A cluster of acidic side chains is the most distinctive feature of this site, and at its heart sits an aspartate on a helix, with leucines and a tryptophan close by. A binder here has to answer negative charge and greasy surface at once. The target is RelE, the toxin of an addiction module, from Sphingomonadaceae; the binder is a 64-residue minibinder made of three helices. Everything below is computed: both the structures and the binding effects are predictions, and none has been measured.

Target sequence: MIDIQWSAPARLDLEAIDDRFSAIDLALADRIIDRIEQAGNFLCDHPSAGPKILSGAARKWRVRGAPYLLLYRVLPDRVEILRIRHDREDWDA

Starting binder sequence: PFSKEELERLLRFLKPKIQRHKPYMSKEAFKEKIDKILEIVKRQYPDLSDEDIEYIRKVLEKVV

Co-folded model of the target and the binder:
């Protein structure tokens, strides 16, 4: 069984996203955060699903139903979420 | 005033905000987070009574 770890920067990213959408609508924020967490859980079951980023061992995964990408890496015993970034075309260059 | 079912639905949105961060918060930061949440709640749900707000506070302080 492979576990999930949210890095300190990723936890700050998640809190910032939650705060941003909570100021608009609490139910909207709940849905966005749920989508992000579901994506992380999916990667625990499918750790190689995201394509590798050109410059390293990190991978990216698009969050379904929210405008976010997860940057993550696969370790022997866990998936580590490194960052939660807004979905942008220029990221892939 | 809100029904019990409506309050429980609202609490379902609010508890995770506390639970996600509780292991990483000081006691003071925890109370500040609850205060911030309640200000947002009051703004978005203006029909909540003061008693409902205090009920929500007590729930969030207890075990999240």
């Amino acid at each position: 069984m492979i576990d999930i770890q949210w890095s300190a920067p990723a936890r700050l990213d998640l809190e910032a996203i939650d705060d941003r959408f909570s100021a608009i609508d609490l139910a909207l924020a709940d849905r966005i955060i749920d989508r992000i967490e579901q994506a992380g859980n999916f990667l625990c079951d499918h750790p190689s699903a995201g394509p590798k980023i050109l410059s390293g061992a990190a991978r990216k995964w698009r969050v379904r139903g929210a405008p976010y990408l997860l940057l993550y890496r696969v370790l022997p015993d866990r998936v580590e979420i490194l960052r939660i970034r807004h979905d942008r075309e220029d990221w892939d260059a | 005033p809100f029904s019990k079912e409506e309050l429980e639905r609202l609490l379902r949105f609010l508890k995770p905000k506390i639970q996600r961060h509780k292991p990483y918060m000081s006691k003071e930061a925890f109370k500040e987070k609850i205060d911030k949440i309640l200000e947002i709640v009051k703004r978005q749900y203006p029909d909540l009574s003061d008693e409902d707000i205090e009920y929500i506070r007590k729930v969030l302080e207890k075990v999240v």

The central aspartate is the target's D18. In the starting model, the binder's first helix sends K17 and R20 to it as salt bridges, while F13 and L14 cover A27, D30 and L26. From the second helix, K33 pairs with E15 and D19, and Q44 hydrogen-bonds to the target's backbone. Mutations are tried one at a time, always on the best sequence so far, called the parent sequence.

Q: Is the L14->G variant predicted to gain or lose affinity for the target compared with the parent sequence? The binder's L14 sits on the first helix and rests against the target's L26.

A: It is predicted to lose affinity, and by a large margin. The model no longer settles on a reliable placement for G14. Glycine has no side chain to offer L26 and tends to loosen a helix, which probably explains the loss. The parent sequence stays.

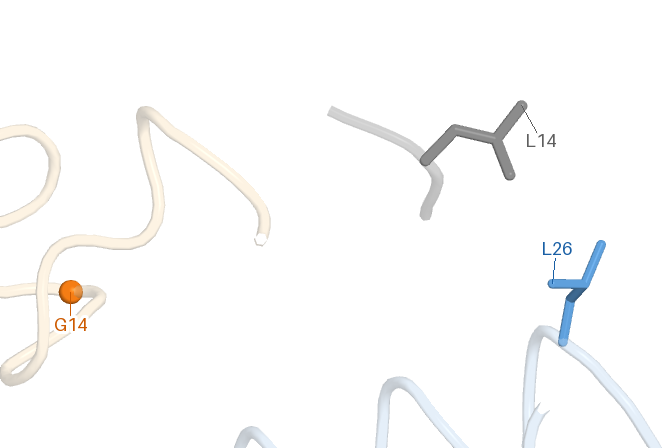
Close-up of L14->G laid onto the earlier design's pose, with the old side chain in gray, the new residue in orange and the target's L26 in blue. The close-ups each come from a single predicted structure, whose polar contacts are dashed; a bond that most other predictions lack is treated as absent in the text.

Q: I'm curious whether Y24->W is predicted to hold the target more firmly than the parent sequence does. Y24 lies near the end of the first helix, against the target's R11.

A: No, just as firmly, by prediction. W24 still packs against R11, and the binder's H21 picks up a hydrogen bond to E15. One large aromatic ring replaces another, so the similar result is unsurprising. The parent sequence is kept.

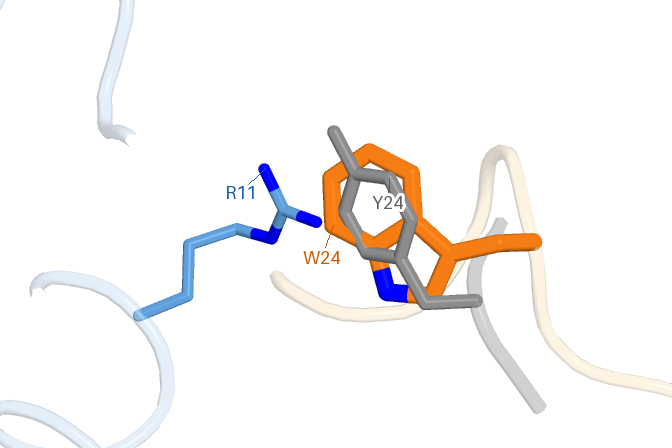
Close-up of Y24->W beside the target's R11.

Q: Does K33->R damage predicted binding to the target? K33, on the second helix, forms salt bridges with the target's E15 and D19.

A: It does; binding is predicted to suffer, though not drastically. R33 has no dependable placement in the model. Arginine carries the same positive charge, so charge alone can't account for the drop, and the contacts don't say what does. The parent sequence is unchanged.

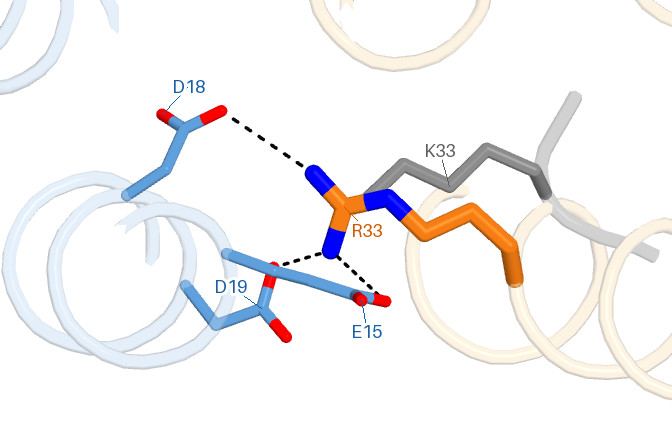
Close-up of K33->R with the target's E15, D18 and D19.

Q: How does the R20->E variant compare with the parent sequence in predicted affinity? R20 is on the first helix, in a salt bridge with the target's D18.

A: It loses affinity, with a large predicted drop and no trustworthy pose. The likely reason is simple: a positive side chain that attracted D18 becomes a negative one that repels it. The mutation is not carried forward.

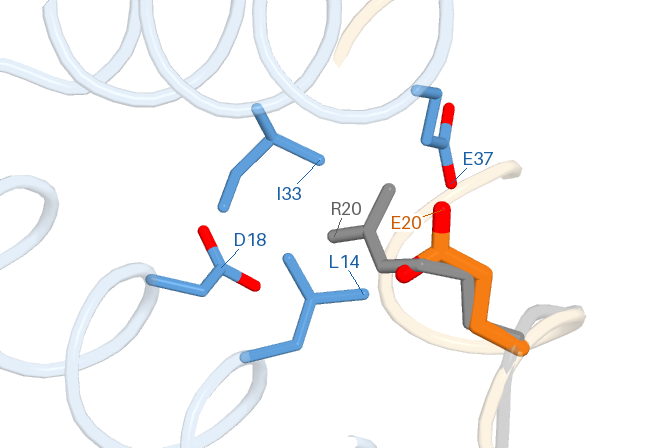
Close-up of R20->E laid onto the earlier design's pose, with the target's L14, D18, I33 and E37.

Q: Is Q44->F predicted to hold the target more firmly than the parent sequence? Q44, on the second helix, hydrogen-bonds to the backbone of the target's S22 and L26 and also packs against D25 and L26.

A: No, less firmly, the model predicts. The binder takes up a different pose, in which F44 lies against W6, L14 and E37. Phenylalanine finds greasy partners there, but its side chain can't make the hydrogen bonds that glutamine made, which may be the cost. The parent sequence remains.

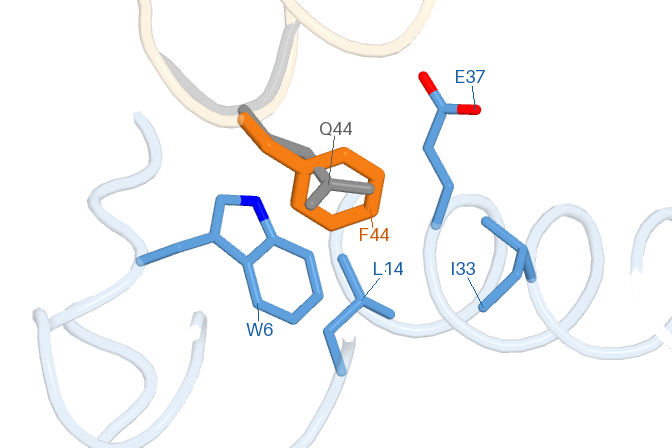
Close-up of Q44->F, the old binder laid onto the new pose, with the target's W6, L14, I33 and E37.

Q: Is predicted binding damaged by K17->R? K17, in the middle of the first helix, pairs with the target's D18 and hydrogen-bonds to S22.

A: It isn't; binding is predicted to be stable. R17 keeps both partners and adds a salt bridge with D30, a hydrogen bond to the backbone of L26 and packing on L26. Elsewhere things shift: R20 trades D18 for D34, and the binder's L14 lets go of L26. Gains and losses may roughly cancel, with the positive charge preserved. K17 stays in the parent sequence.

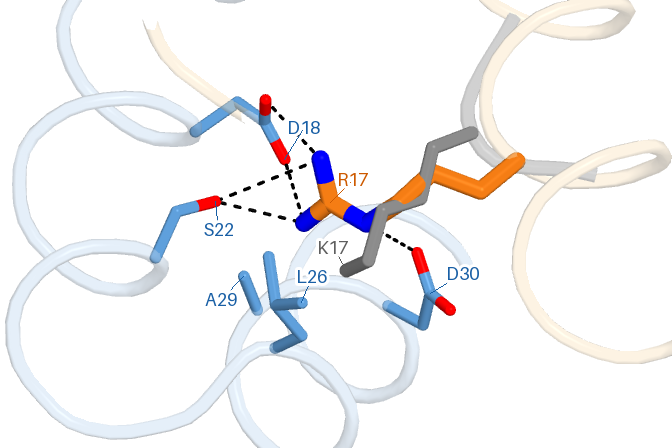
Close-up of K17->R, the old binder laid onto the new pose, with the target's D18, S22, L26, A29 and D30.

Q: Is the V63->L variant predicted to gain or lose affinity compared with the parent sequence? V63 is near the end of the third helix and has no steady contact with the target.

A: It gains affinity, a plain predicted improvement, although L63 doesn't touch the target either. H21 gains a hydrogen bond to E15, while K33 loses its bridge to D19 and I40 its packing on S22. These contacts don't explain the gain. V63->L is carried forward into a new parent sequence.

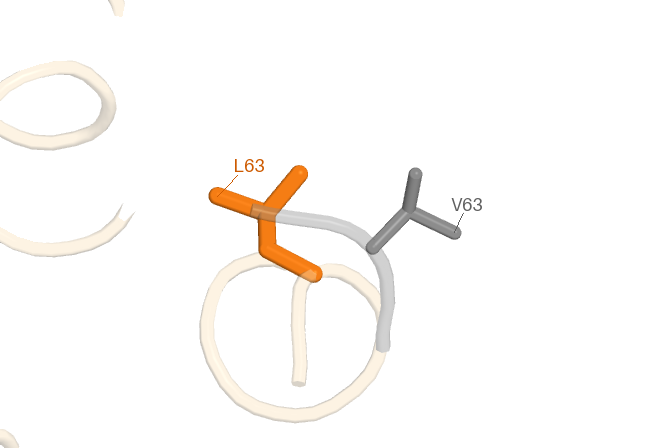
Close-up of V63->L, with no target residue near enough to be drawn.

Q: What about H21->F: is it predicted to hold the target more firmly than the parent sequence does? H21, on the first helix, now both packs against the target's E15 and hydrogen-bonds to it.

A: Yes, far more firmly, by prediction. F21 packs on the target's L14, D18 and I33. K17 now reaches the backbone of L26 and packs on L26 and D30, while F13 leaves D30, the binder's L14 eases off L26, and R20 gives up D18. A greasy ring finding L14 and I33 is the likeliest reason, though the whole interface moves with it. H21->F joins V63->L in the parent sequence.

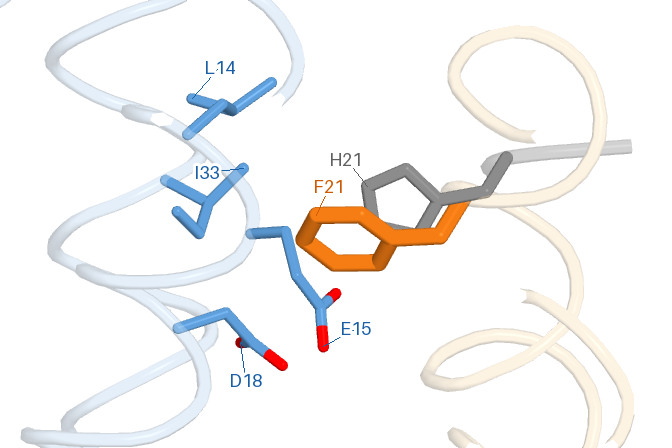
Close-up of H21->F, the old binder laid onto the new pose, with the target's L14, E15, D18 and I33.

Q: Does Y24->Q harm predicted binding? In the new parent sequence Y24 does more than before: it packs on the target's W6, R11 and L14, hydrogen-bonds to E37, and its backbone hydrogen-bonds to R11.

A: It does; a severe loss is predicted. Q24 keeps only its packing on R11. F13 regains D30 and the binder's L14 regains L26, but K17 loses its contacts with L26 and its packing on D30. Glutamine is polar and has no ring to set against W6 and L14, a probable cause that also fits the tolerance of tryptophan here earlier. Y24 stays.

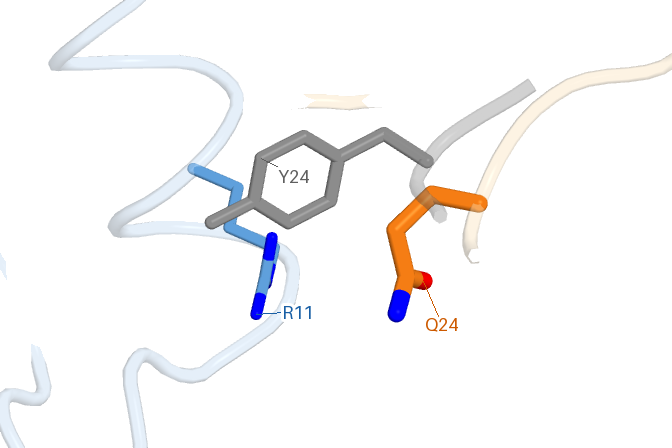
Close-up of Y24->Q, the old binder laid onto the new pose, with the target's R11.

Q: Where does K17->E leave predicted affinity relative to the parent sequence? K17 now bridges the target's D18 and D30, hydrogen-bonds to S22 and to the backbone of L26, and packs on L26 and D30.

A: Much lower, according to the prediction, with no reliable pose for E17. Arginine was tolerated at this position and glutamate is not, which suggests that positive charge facing D18 and D30 is what matters. The parent sequence stands.

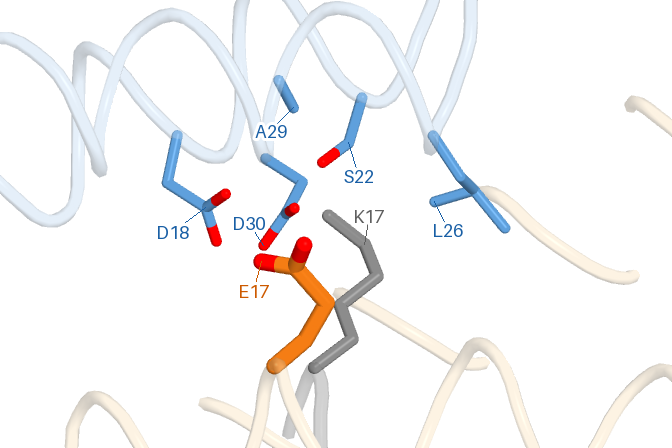
Close-up of K17->E with the target's D18, S22, L26, A29 and D30.

Q: R20 has new partners, so is R20->E now predicted to hold the target more firmly than the parent sequence? R20 bridges the target's D34 and E37, hydrogen-bonds to the backbone of D30 and packs on I33.

A: No, far less firmly, the model expects, and again the pose is unreliable. The partners have changed but they are still acidic, so reversing the charge probably causes repulsion here too. R20 is retained.

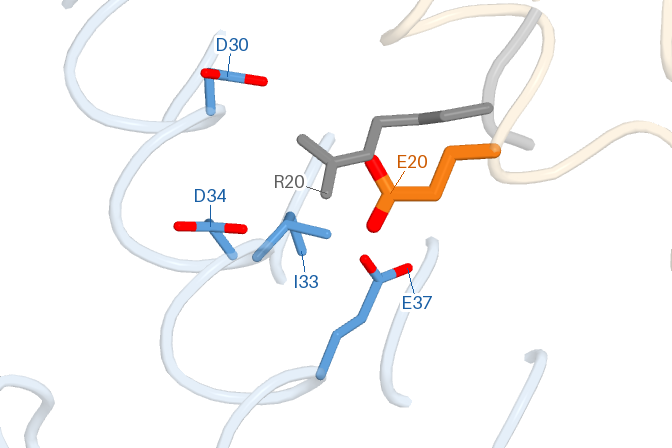
Close-up of R20->E with the target's D30, I33, D34 and E37.

Q: Does L14->A, a gentler cut than glycine, damage predicted binding? In this parent sequence the binder's L14 only grazes the target's L26.

A: It does; binding is predicted to suffer badly, and A14 has no dependable placement. Alanine offers less greasy surface than leucine, but so slight a contact hardly explains so large a loss. The parent sequence keeps L14.

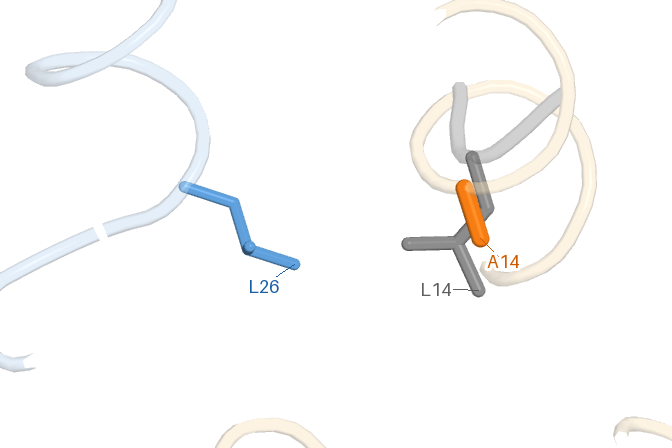
Close-up of L14->A with the target's L26.

Q: Is the M25->L variant predicted to gain or lose affinity? M25 sits in the loop after the first helix and packs against the target's E15.

A: It gains affinity, a plain predicted improvement. L25 packs on E15 just as M25 did, and F21 now touches E15 as well. Leucine is greasy like methionine but less floppy, which may help; the contacts themselves barely change. M25->L is carried forward with H21->F and V63->L.

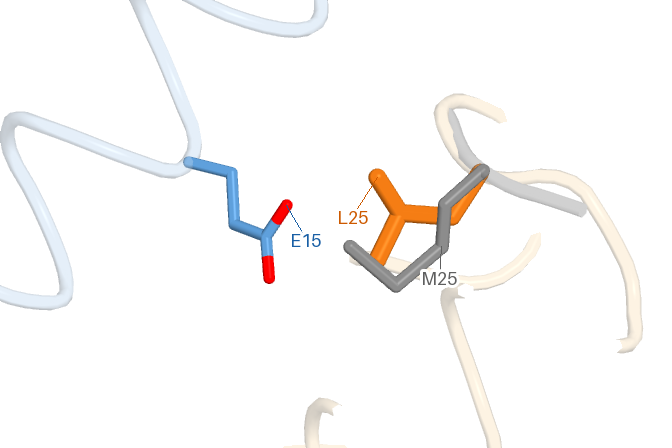
Close-up of M25->L with the target's E15.

Q: Is I40->F predicted to grip the target more firmly than the parent sequence? I40, on the second helix, packs on the target's S22, A23 and L26.

A: No, just as firmly, by prediction. F40 keeps all three partners and adds D19, while R20 gains a bridge to D30 and Q44 a hydrogen bond to the backbone of L26. Both side chains are greasy, which probably lets them serve equally well. The parent sequence keeps I40.

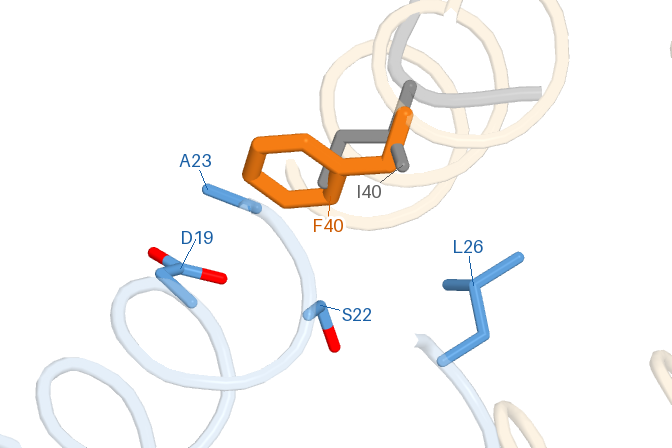
Close-up of I40->F with the target's D19, S22, A23 and L26.

Q: Is predicted binding hurt by A29->M? A29, on the second helix, comes only marginally close to the target's E15.

A: It isn't; predicted binding holds steady. M29 packs on the target's L12, and K33 gains a salt bridge with E15, yet neither shows up as a clear benefit. The contacts don't say why. A29 remains.

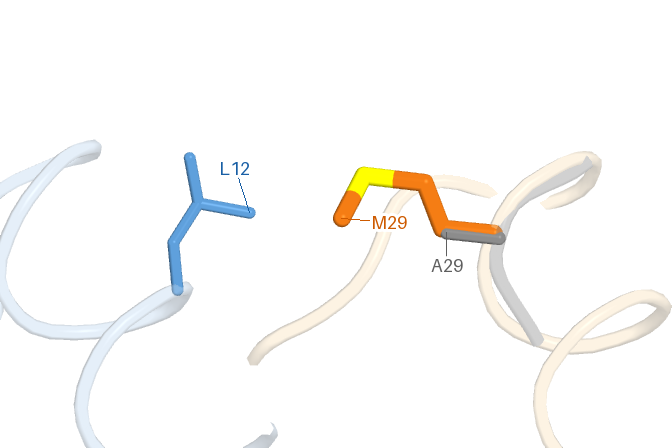
Close-up of A29->M with the target's L12.

Q: How does R12->N alter predicted affinity compared with the parent sequence? R12 is on the first helix but has no steady contact with the target.

A: Affinity is conserved, the prediction says. N12 makes no steady contact either, so a positive charge at this position seems to matter little. The parent sequence stays as it is.

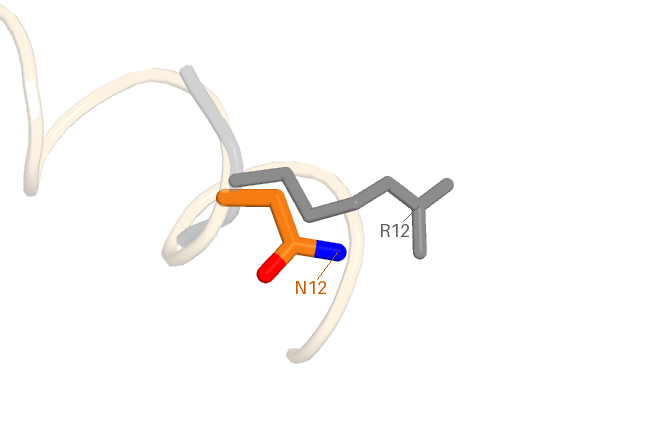
Close-up of R12->N, with no target residue near enough to be drawn.

Q: Is P23->Q predicted to hold the target more firmly than the parent sequence? P23, late in the first helix, only brushes the target's R11.

A: No, about as firmly, by prediction. Q23 brushes R11 and E37 with equally light contacts, which is probably too little to shift the balance. P23 is kept.

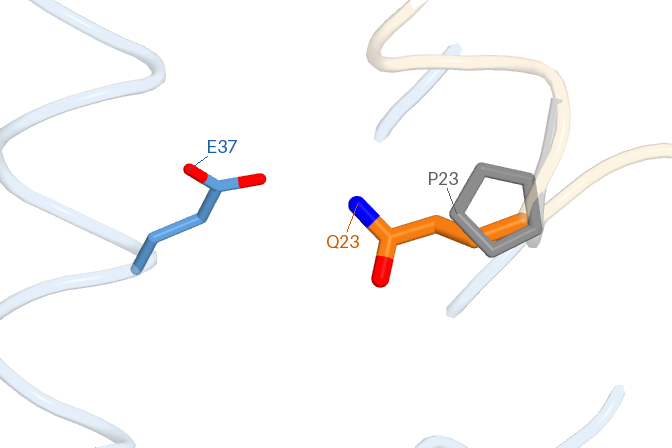
Close-up of P23->Q with the target's E37.

The best sequence overall therefore carries V63->L, H21->F and M25->L, and is predicted to bind far better than the starting design.

Final binder sequence: PFSKEELERLLRFLKPKIQRFKPYLSKEAFKEKIDKILEIVKRQYPDLSDEDIEYIRKVLEKLV

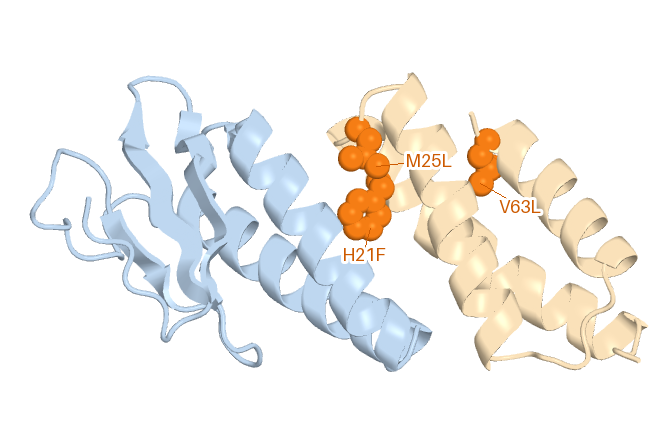
The whole final complex, with the target in pale blue, the binder in pale orange and the side chains that differ from the start as orange spheres.

What does this target want from a binder? The predictions favor a first helix that carries most of the interface. Positions 17 and 20 need positive charge to meet D18, D30, D34 and E37: arginine can stand in for lysine at 17, but glutamate is predicted to fail badly at both. Position 21 favors a greasy aromatic ring against the target's L14 and I33, and position 24 an aromatic one, since tryptophan holds its own where glutamine does not. Position 14 favors leucine; glycine and alanine both carry a large predicted cost, for reasons its light contact leaves open.

On the second helix, lysine is favored at 33 over arginine, the only alternative tried. Position 40 accepts isoleucine or phenylalanine, and 44 favors a glutamine that can hydrogen-bond to the target's backbone. Leucine is favored at 25, in the loop, and at 63, where the predicted benefit has no visible cause at the interface. Positions 12, 23 and 29 look permissive to the single changes tried. Above all, the predictions advise against placing negative charge opposite the acidic cluster, or trimming the greasy and aromatic side chains of the first helix.